# Mutating a nanobody against an archaeal nucleotidyl transferase domain

Target, an archaeal polymerase nucleotidyl transferase domain-containing protein: MRFSTVLLRIVQRKEEIFRNYREYGRRLKEAFREVLGDGGVRVIIFGSVVRGNYSPLSDLDVLVVSRRAGEVRYGETVERVEEKLGERLVGVEFHLVTPEVFEGWYRKFLDVYEEV

Starting nanobody: QVQLVESGGGSVQAGGSLRLSCAASGYTSSILAAGWFRQAPGKEREGVAALFLRSGDTYYADSVKGRFTVSLDNAKNTVYLQMNSLKPEDTALYYCAAIVGSTYSFSEPSNSIYWGQGTQVTVSA

The two are predicted to dock like this:
């Protein structure tokens, strides 16, 4: 597969996710609840995609609030979520945080966001 | 661990400007976002400005929008707060803060908030 073809697929994949971020948010919430074993998981989408001013270099910012955030390995957790969804999440940045970090930092700054 | 050291505080007259600096050291590759909080006597600590390192997105408290600018110098691992058109109500102890993402670190709490010691800003009428 040529490099230009791979890059095109990456761009198309990100665009699919960005255009459908609400549906991805719902699927992500269910996957994270299962993978983390935490029915209280909150999923909040924020950043340039929600503001409507994203670029090809943007990521979809997905805030995942869970008491289990401090107990898990990030890479393994994301891998298990991707397995549950059956797809790779290109261009998604997960902010996997405890409720304490959410309240102490994120709630102080978020202005445009959508909670799933 | 991440360590944060603020500098650049001081006294200015209303309408003046100051630039605060926050030098980060230690385990800086795990920092997801950095920013500034402030606390005036008798008040709760409030968020002033934040920058998310990967996206480059910035956020500002309504009271400082258009007057303050947060920025990053990656080469120096330093976050700045440019404060223009200062008002007496901006008088406070300013803290640099950073959040650390959930990484593979098992000797430190994941998703912790790290704080600097604070630098005083005083704006006279």
């Amino acid at each position: 597969m040529r490099f230009s073809t791979v890059l095109l697929r990456i761009v198309q994949r990100k665009e699919e996710i960005f255009r459908n971020y609400r549906e991805y948010g719902r699927r992500l919430k269910e996957a994270f609840r299962e993978v983390l074993g935490d029915g209280g998981v909150r999923v909040i989408i924020f950043g340039s995609v929600v503001r409507g001013n994203y670029s090809p270099l943007s990521d979809l910012d997905v805030l995942v609030v869970s008491r289990r955030a401090g107990e898990v390995r990030y890479g393994e957790t994301v891998e298990r979520v991707e397995e549950k969804l059956g797809e790779r999440l290109v261009g998604v940045e997960f902010h996997l945080v405890t409720p304490e970090v959410f309240e102490g930092w994120y709630r102080k700054f978020l202005d445009v966001y959508e909670e799933v | 661990q991440v360590q944060l050291v603020e500098s650049g505080g001081g006294s200015v007259q209303a309408g003046g400007s100051l630039r605060l600096s926050c030098a980060a050291s230690g385990y800086t590759s795990s920092i997801l976002a950095a920013g500034w909080f402030r606390q005036a006597p008798g008040k709760e600590r409030e968020g002033v400005a934040a920058l998310f390192l990967r996206s480059g997105d910035t956020y500002y408290a309504d009271s400082v929008k258009g007057r303050f600018t947060v920025s990053l110098d990656n080469a120096k691992n330093t976050v700045y707060l440019q404060m223009n058109s200062l008002k007496p109500e901006d008088t406070a102890l300013y803290y640099c803060a950073a959040i650390v993402g959930s990484t593979y670190s098992f000797s430190e709490p994941s998703n912790s908030i790290y704080w600097g010691q604070g630098t005083q800003v005083t704006v006279s009428a």

The site includes a helical patch around the target's Trp105, Tyr106 and Phe109, strand residues from Glu93 to Val97, and the surfaces around Tyr74 and Arg51. All structures and binding changes here come from computation, not from the lab.

Numbering is sequential along each chain, not an antibody scheme. Mutated residues belong to the binder and their contact partners to the target. Each step starts from the template, the best design so far, and only an improvement replaces it.

## Step 1

Binder Ala33 rests on target Trp105, Ser110 grazes Gly70, and Asn111 hydrogen-bonds to the Leu96 backbone beside Val97. Are A33D, S110T and N111K together a predicted gain or loss for binding?

Result: Seemingly a loss. The variant cannot be placed reliably, so its contacts are unknown. Burying a charge against Trp105 is one possible cost.

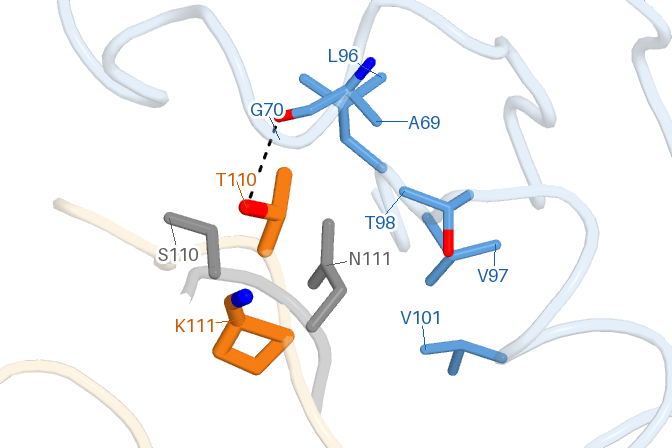
N111K and S110T near target Gly70, Leu96 and Val97, with old side chains gray, new ones orange and target residues blue. The close-ups each come from a single predicted structure, whose polar contacts are dashed; a bond that most other predictions lack is treated as absent in the text.

## Step 2

Binder Gly35 skims target Trp105, Asp57 hydrogen-bonds to the Ser48 backbone near the like-charged Asp61, and Tyr104 lies against Gly75. Which way does predicted affinity move with G35D, D57E and Y104F?

Result: Sharply downward, with no dependable binding geometry. An aspartate may fit poorly in the space glycine leaves near Trp105.

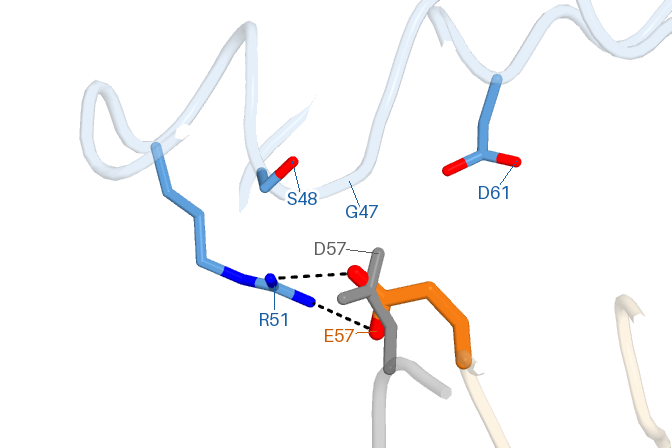
D57E beside target Ser48, Arg51 and Asp61.

## Step 3

Besides Gly35 near target Trp105, this step alters Tyr59, which covers Arg51, Phe109 and Asp111, and Phe106, which leans on Arg73. Where does modelled binding go with G35R, Y59V and F106L?

Result: Far downward, and the placement is uncertain. Losing two aromatic rings could cost packing, while arginine could crowd position 35.

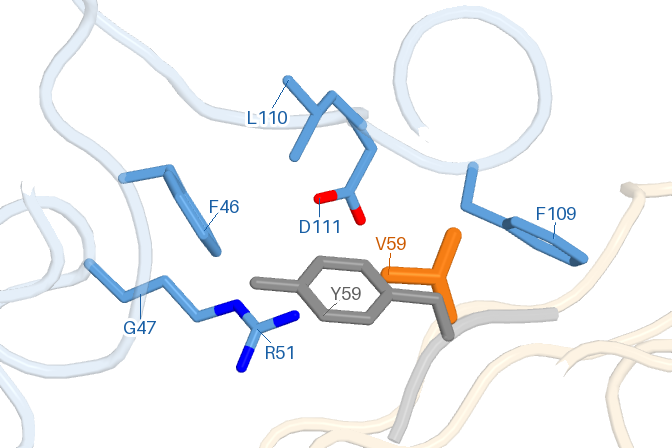
Y59V laid onto the template's pose, near target Arg51, Phe109 and Asp111.

## Step 4

Binder Ala33 meets target Trp105, Thr103 brushes Arg73 and Tyr74, and Ile113 sits against Val101, Gly104 and Trp105. True or false: A33M, T103F and I113L weaken predicted binding.

Result: True. No convincing complex emerges. All three replacements are hydrophobic, so their size or shape may be the difficulty.

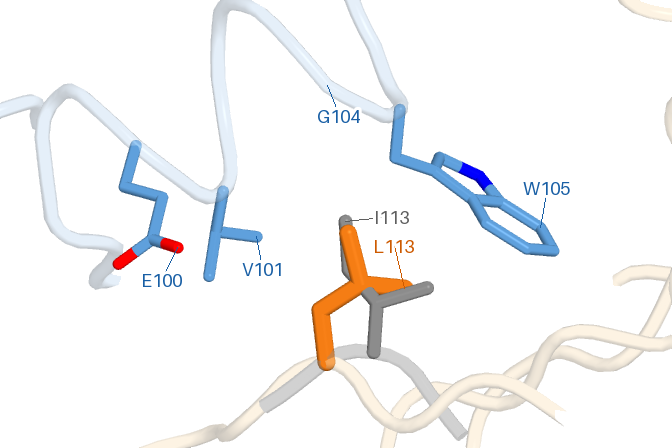
I113L against target Val101, Gly104 and Trp105.

## Step 5

Binder Phe52 nestles among target Phe46, His95 and Tyr106, Ser110 is near Gly70, and Asn111 bonds to Leu96. How do F52T, S110Y and N111W affect predicted recognition?

Result: Recognition suffers badly, and the binder's position is unresolved. Removing a ring from an aromatic cluster and adding bulk to CDR3 could both contribute.

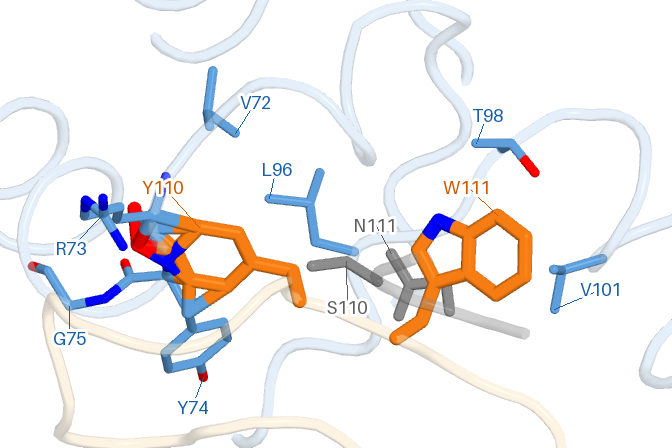
N111W and S110Y near target Tyr74, Leu96 and Val101.

## Step 6

Binder Gly35 borders target Trp105, Tyr59 spans Arg51, Phe109 and Asp111, and Tyr104 touches Gly75. Do G35L, Y59R and Y104F tighten or loosen the modelled complex?

Result: They loosen it greatly, leaving no trustworthy structure. Acidic, basic and hydrophobic replacements for Gly35 have all accompanied large losses, suggesting little room there, though none is tested alone.

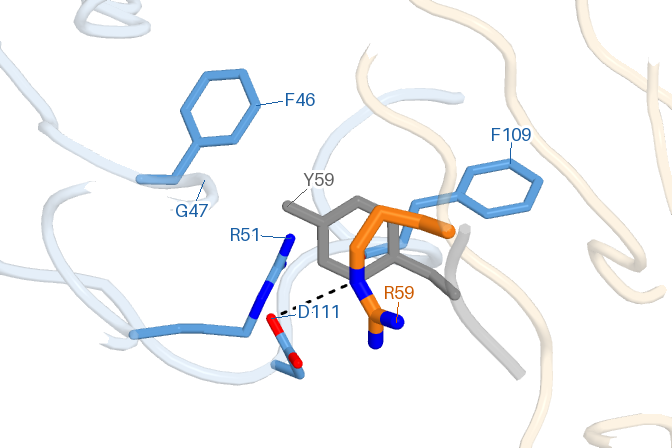
Y59R near target Arg51, Phe109 and Asp111.

## Step 7

Binder Ala50 presses on target Phe109, Ser55 lies just within reach of Asp61 and Glu93, and Ser110 skims Gly70. Would you call A50D, S55L and S110N a predicted gain or loss?

Result: Seemingly a loss, without a clear binding mode. Aspartate against Phe109 would probably shed water without gaining a polar partner.

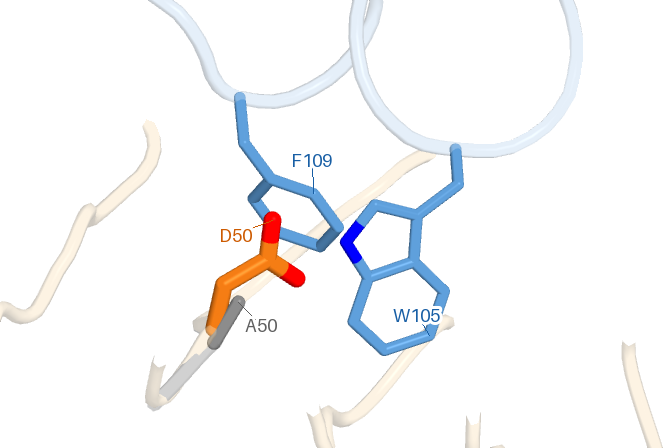
A50D laid onto the template's pose, near target Trp105 and Phe109.

## Step 8

Binder Ser102 contacts target Tyr74, Ser110 grazes Gly70, and Ile113 covers Val101, Gly104 and Trp105. Which direction does computed affinity take with S102N, S110I and I113T?

Result: Steeply downward, and the new contacts cannot be read. Like leucine earlier, threonine may match the helix surface less well than isoleucine.

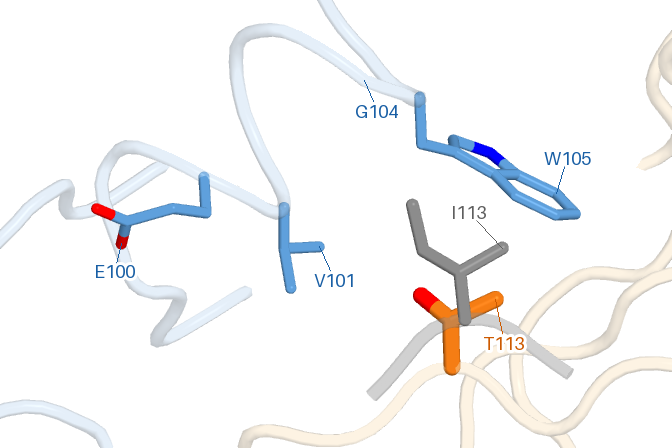
I113T facing target Val101, Gly104 and Trp105.

## Step 9

Binder Tyr104 rests on target Gly75, while Asn111 bonds to the Leu96 backbone and touches Val97. Which way does predicted binding move with Y104F and N111V?

Result: Downward, with the docking left uncertain. Both mutations remove hydrogen-bonding groups, and either could be responsible.

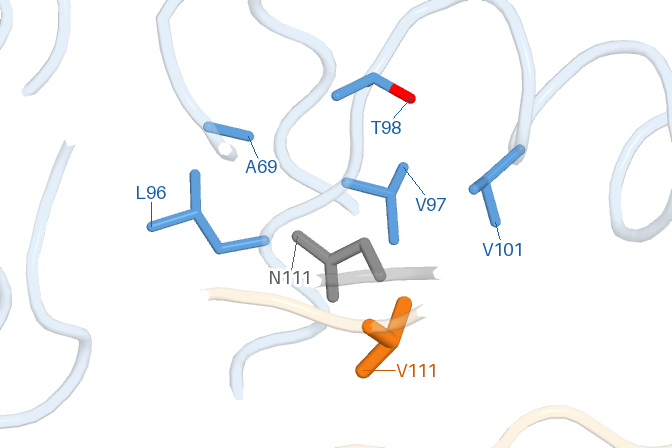
N111V beside target Leu96, Val97 and Val101.

## Step 10

Binder Ala33 touches target Trp105, and Arg54 forms salt bridges with Asp59 and Glu93. True or false: A33S and R54G make a weaker binder in the prediction.

Result: False; predicted binding barely shifts, and the template stays. Ser33 keeps the Trp105 packing and adds a hydrogen bond to it. Gly54 loses both salt bridges, and binder Phe52 leaves target Phe46. The bridges may matter little, or the new bond may compensate.

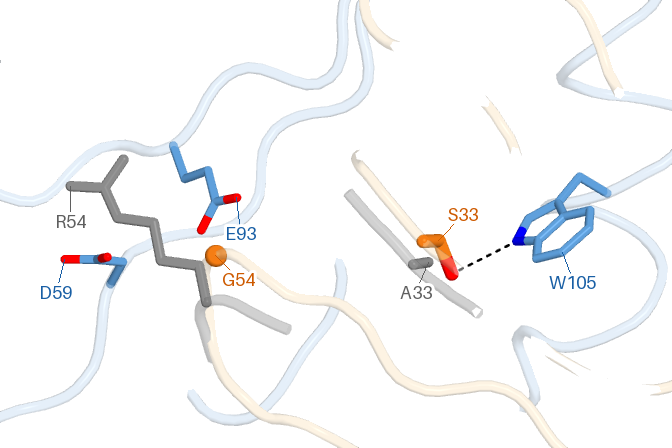
R54G and A33S with target Asp59, Glu93 and Trp105.

## Step 11

Binder Tyr59 lies across target Arg51, Phe109 and Asp111, and Ser112 brushes Val101. What do Y59D and S112G do to modelled recognition?

Result: Recognition suffers, and no reliable arrangement appears. Aspartate probably cannot replace the ring's broad contact, and glycine may make CDR3 floppier.

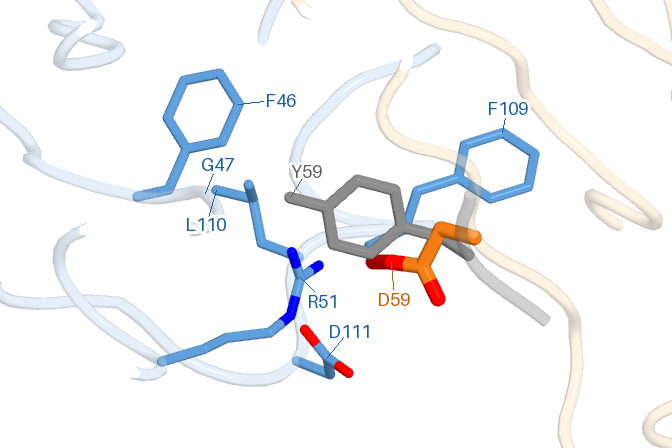
Y59D near target Arg51, Phe109 and Asp111.

## Step 12

Binder Ala34 skims target Trp105, Ile99 fits against Val101, Trp105 and Tyr106, and Thr103 brushes Arg73 and Tyr74. Do A34V, I99L and T103R tighten or loosen the computed complex?

Result: They tighten it greatly, and all three enter the template. Arg103 rests on Tyr74 and forms a salt bridge with Glu93. Leu99 keeps Trp105 and Tyr106 but leaves Val101, Val34 still only skims Trp105, and binder Phe52 loses target Phe46. Arginine's reach is a plausible benefit, but the credit cannot be divided.

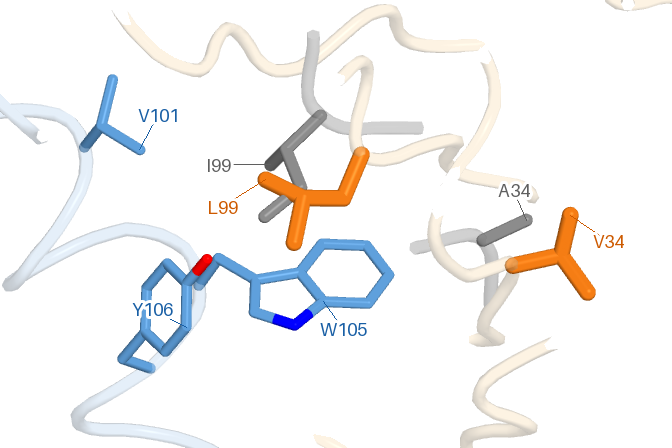
I99L and A34V near target Val101, Trp105 and Tyr106.

## Step 13

Binder Tyr59 now touches target Phe109 and Asp111, and Leu99 sits against Trp105 and Tyr106. In your view, are Y59R and L99W a predicted gain or loss?

Result: Seemingly a heavy loss, with no credible placement. Tryptophan may overfill a space that accepts leucine or isoleucine, and Tyr59's ring is gone too.

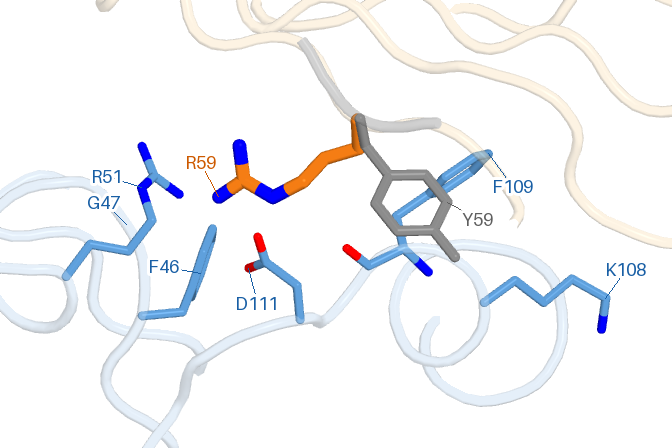
Y59R near target Arg51, Phe109 and Asp111.

## Step 14

Binder Tyr59 covers target Phe109 and Asp111, while Arg103 touches Tyr74 and pairs with Glu93. Where does predicted affinity go with Y59V and R103H?

Result: Far downward. Val59 keeps only Phe109 and His103 only Tyr74. Both shorter side chains lose an acidic partner, which may explain the drop.

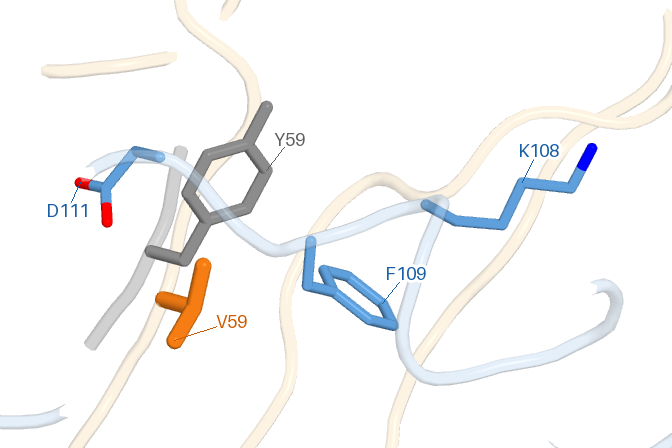
Y59V beside target Lys108, Phe109 and Asp111.

## Step 15

Binder Leu32 lightly touches target Glu93 and His95, and Arg103 links Tyr74 with Glu93. Which direction does computed binding move with L32T and R103Y?

Result: It stays about flat, so neither mutation is kept. Thr32 makes no lasting contact, while Tyr103 lies against Tyr74, Glu93 and His95. Binder Ser102 gains a backbone hydrogen bond with target Leu96, binder Glu108 a salt bridge with target Arg73, and binder Pro109 a contact with target Glu71. These may offset the lost Glu93 salt bridge.

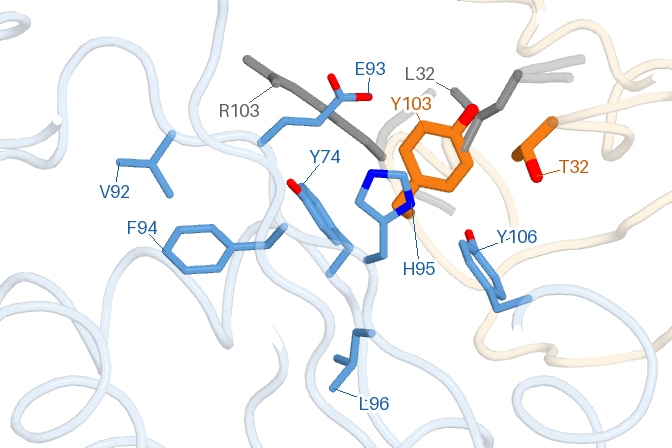
R103Y and L32T near target Tyr74, Glu93 and His95.

## Step 16

Binder Ser102 grazes target Tyr74 and Leu96, and Ser110 now rests on Ala69. True or false: S102E and S110T weaken modelled binding.

Result: True. Glu102 only brushes Tyr74, while Thr110 hydrogen-bonds to the Ala69 backbone and touches Leu96. These contacts do not explain the loss, though an unpaired charge at 102 might.

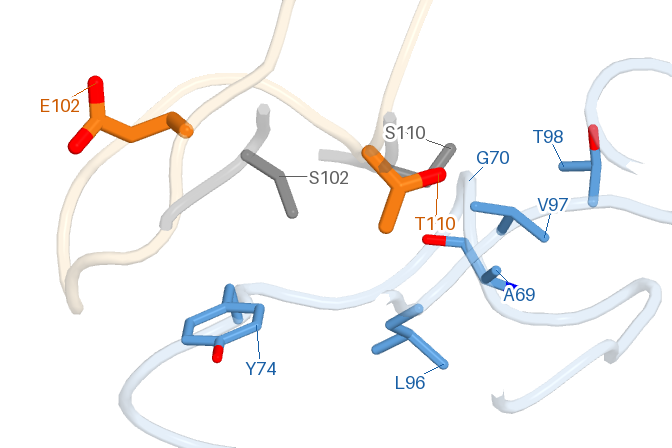
S110T and S102E near target Ala69, Tyr74 and Leu96.

## Step 17

Binder Ser102 skims target Tyr74 and Leu96. Asn111 shares a backbone hydrogen bond with Leu96, touches Val97 and bonds to Tyr106. How do S102P and N111Q affect predicted recognition?

Result: Recognition improves, and both join the template. Pro102 settles against Tyr74. Gln111 keeps asparagine's contacts, adds a hydrogen bond to His95, and packs against His95 and Tyr106. A longer amide and a stiffer loop may both help.

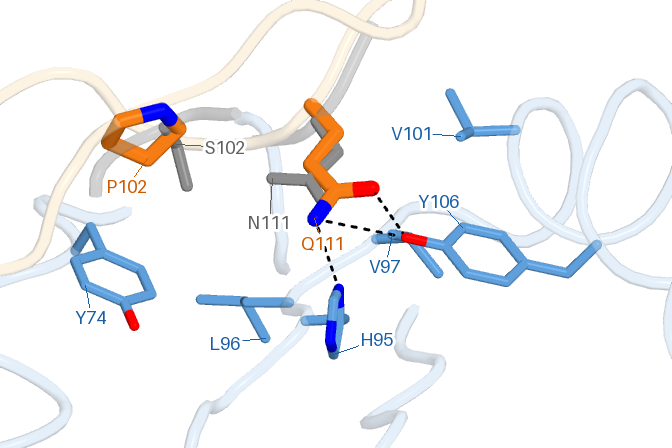
N111Q and S102P with target Tyr74, His95, Leu96 and Tyr106.

## Step 18

Binder Asp57 sits near target Asp61, Ser105 has no consistent partner, and Gln111 engages His95, Leu96, Val97 and Tyr106. Do D57E, S105E and Q111S tighten or loosen the modelled complex?

Result: They loosen it. Glu57 gains packing on Gly47, hydrogen bonds to Ser48 and a salt bridge with Arg51, while Glu105 just reaches Gly75. Ser111 loses glutamine's hydrogen bonds, which probably outweighs those gains.

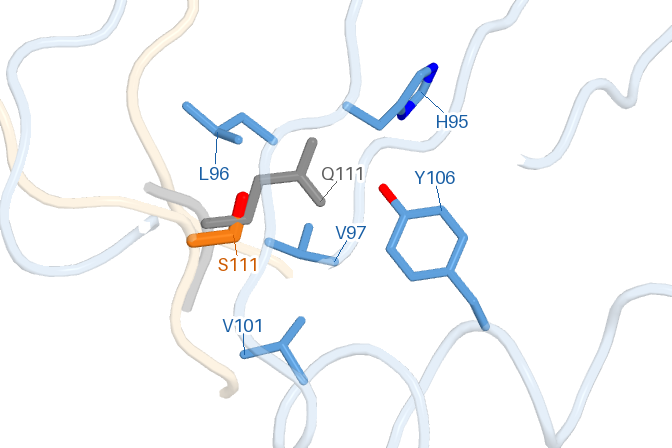
Q111S near target His95, Leu96, Val97 and Tyr106.

## The best design

The step 17 template carries A34V, I99L, S102P, T103R and N111Q. It is predicted to bind far better than the start, with moderate confidence in its interface.

Final sequence: QVQLVESGGGSVQAGGSLRLSCAASGYTSSILAVGWFRQAPGKEREGVAALFLRSGDTYYADSVKGRFTVSLDNAKNTVYLQMNSLKPEDTALYYCAALVGPRYSFSEPSQSIYWGQGTQVTVSA

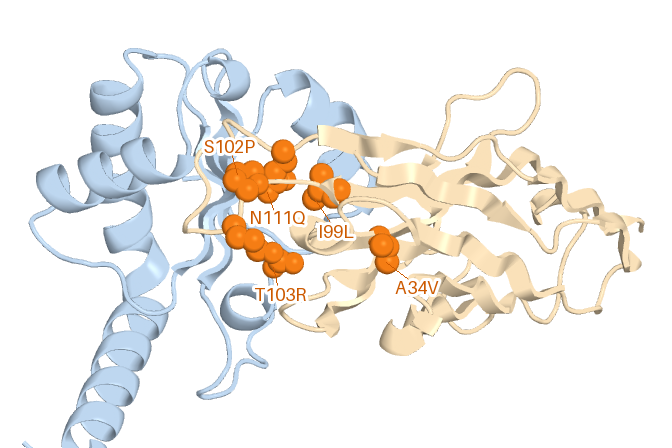
The final complex, with the target pale blue, the binder pale orange and mutated side chains as orange spheres.

## What this target wants

The predictions favor hydrophobic cover for the target's Trp105, Tyr106 and Phe109. The binder supplies it with small Ala33 and Ala50, aliphatic Ala97, Leu99 and Ile113, and aromatic Phe37, Phe52 and Tyr59.

In CDR3 they favor glutamine at 111, bonding to target His95, Leu96 and Tyr106, with Pro102 and Tyr104 against target Tyr74. Binder position 103 accepts arginine or tyrosine, and the arginine's salt bridge is not evident in the final model.

Since mutations always come in groups, the cautions are inferences. The predictions argue against charge at binder positions 33 and 50, any enlargement of Gly35 or Ser110, tryptophan at 99, losing the amide at 111, and replacing Tyr59, Tyr104 or Ile113.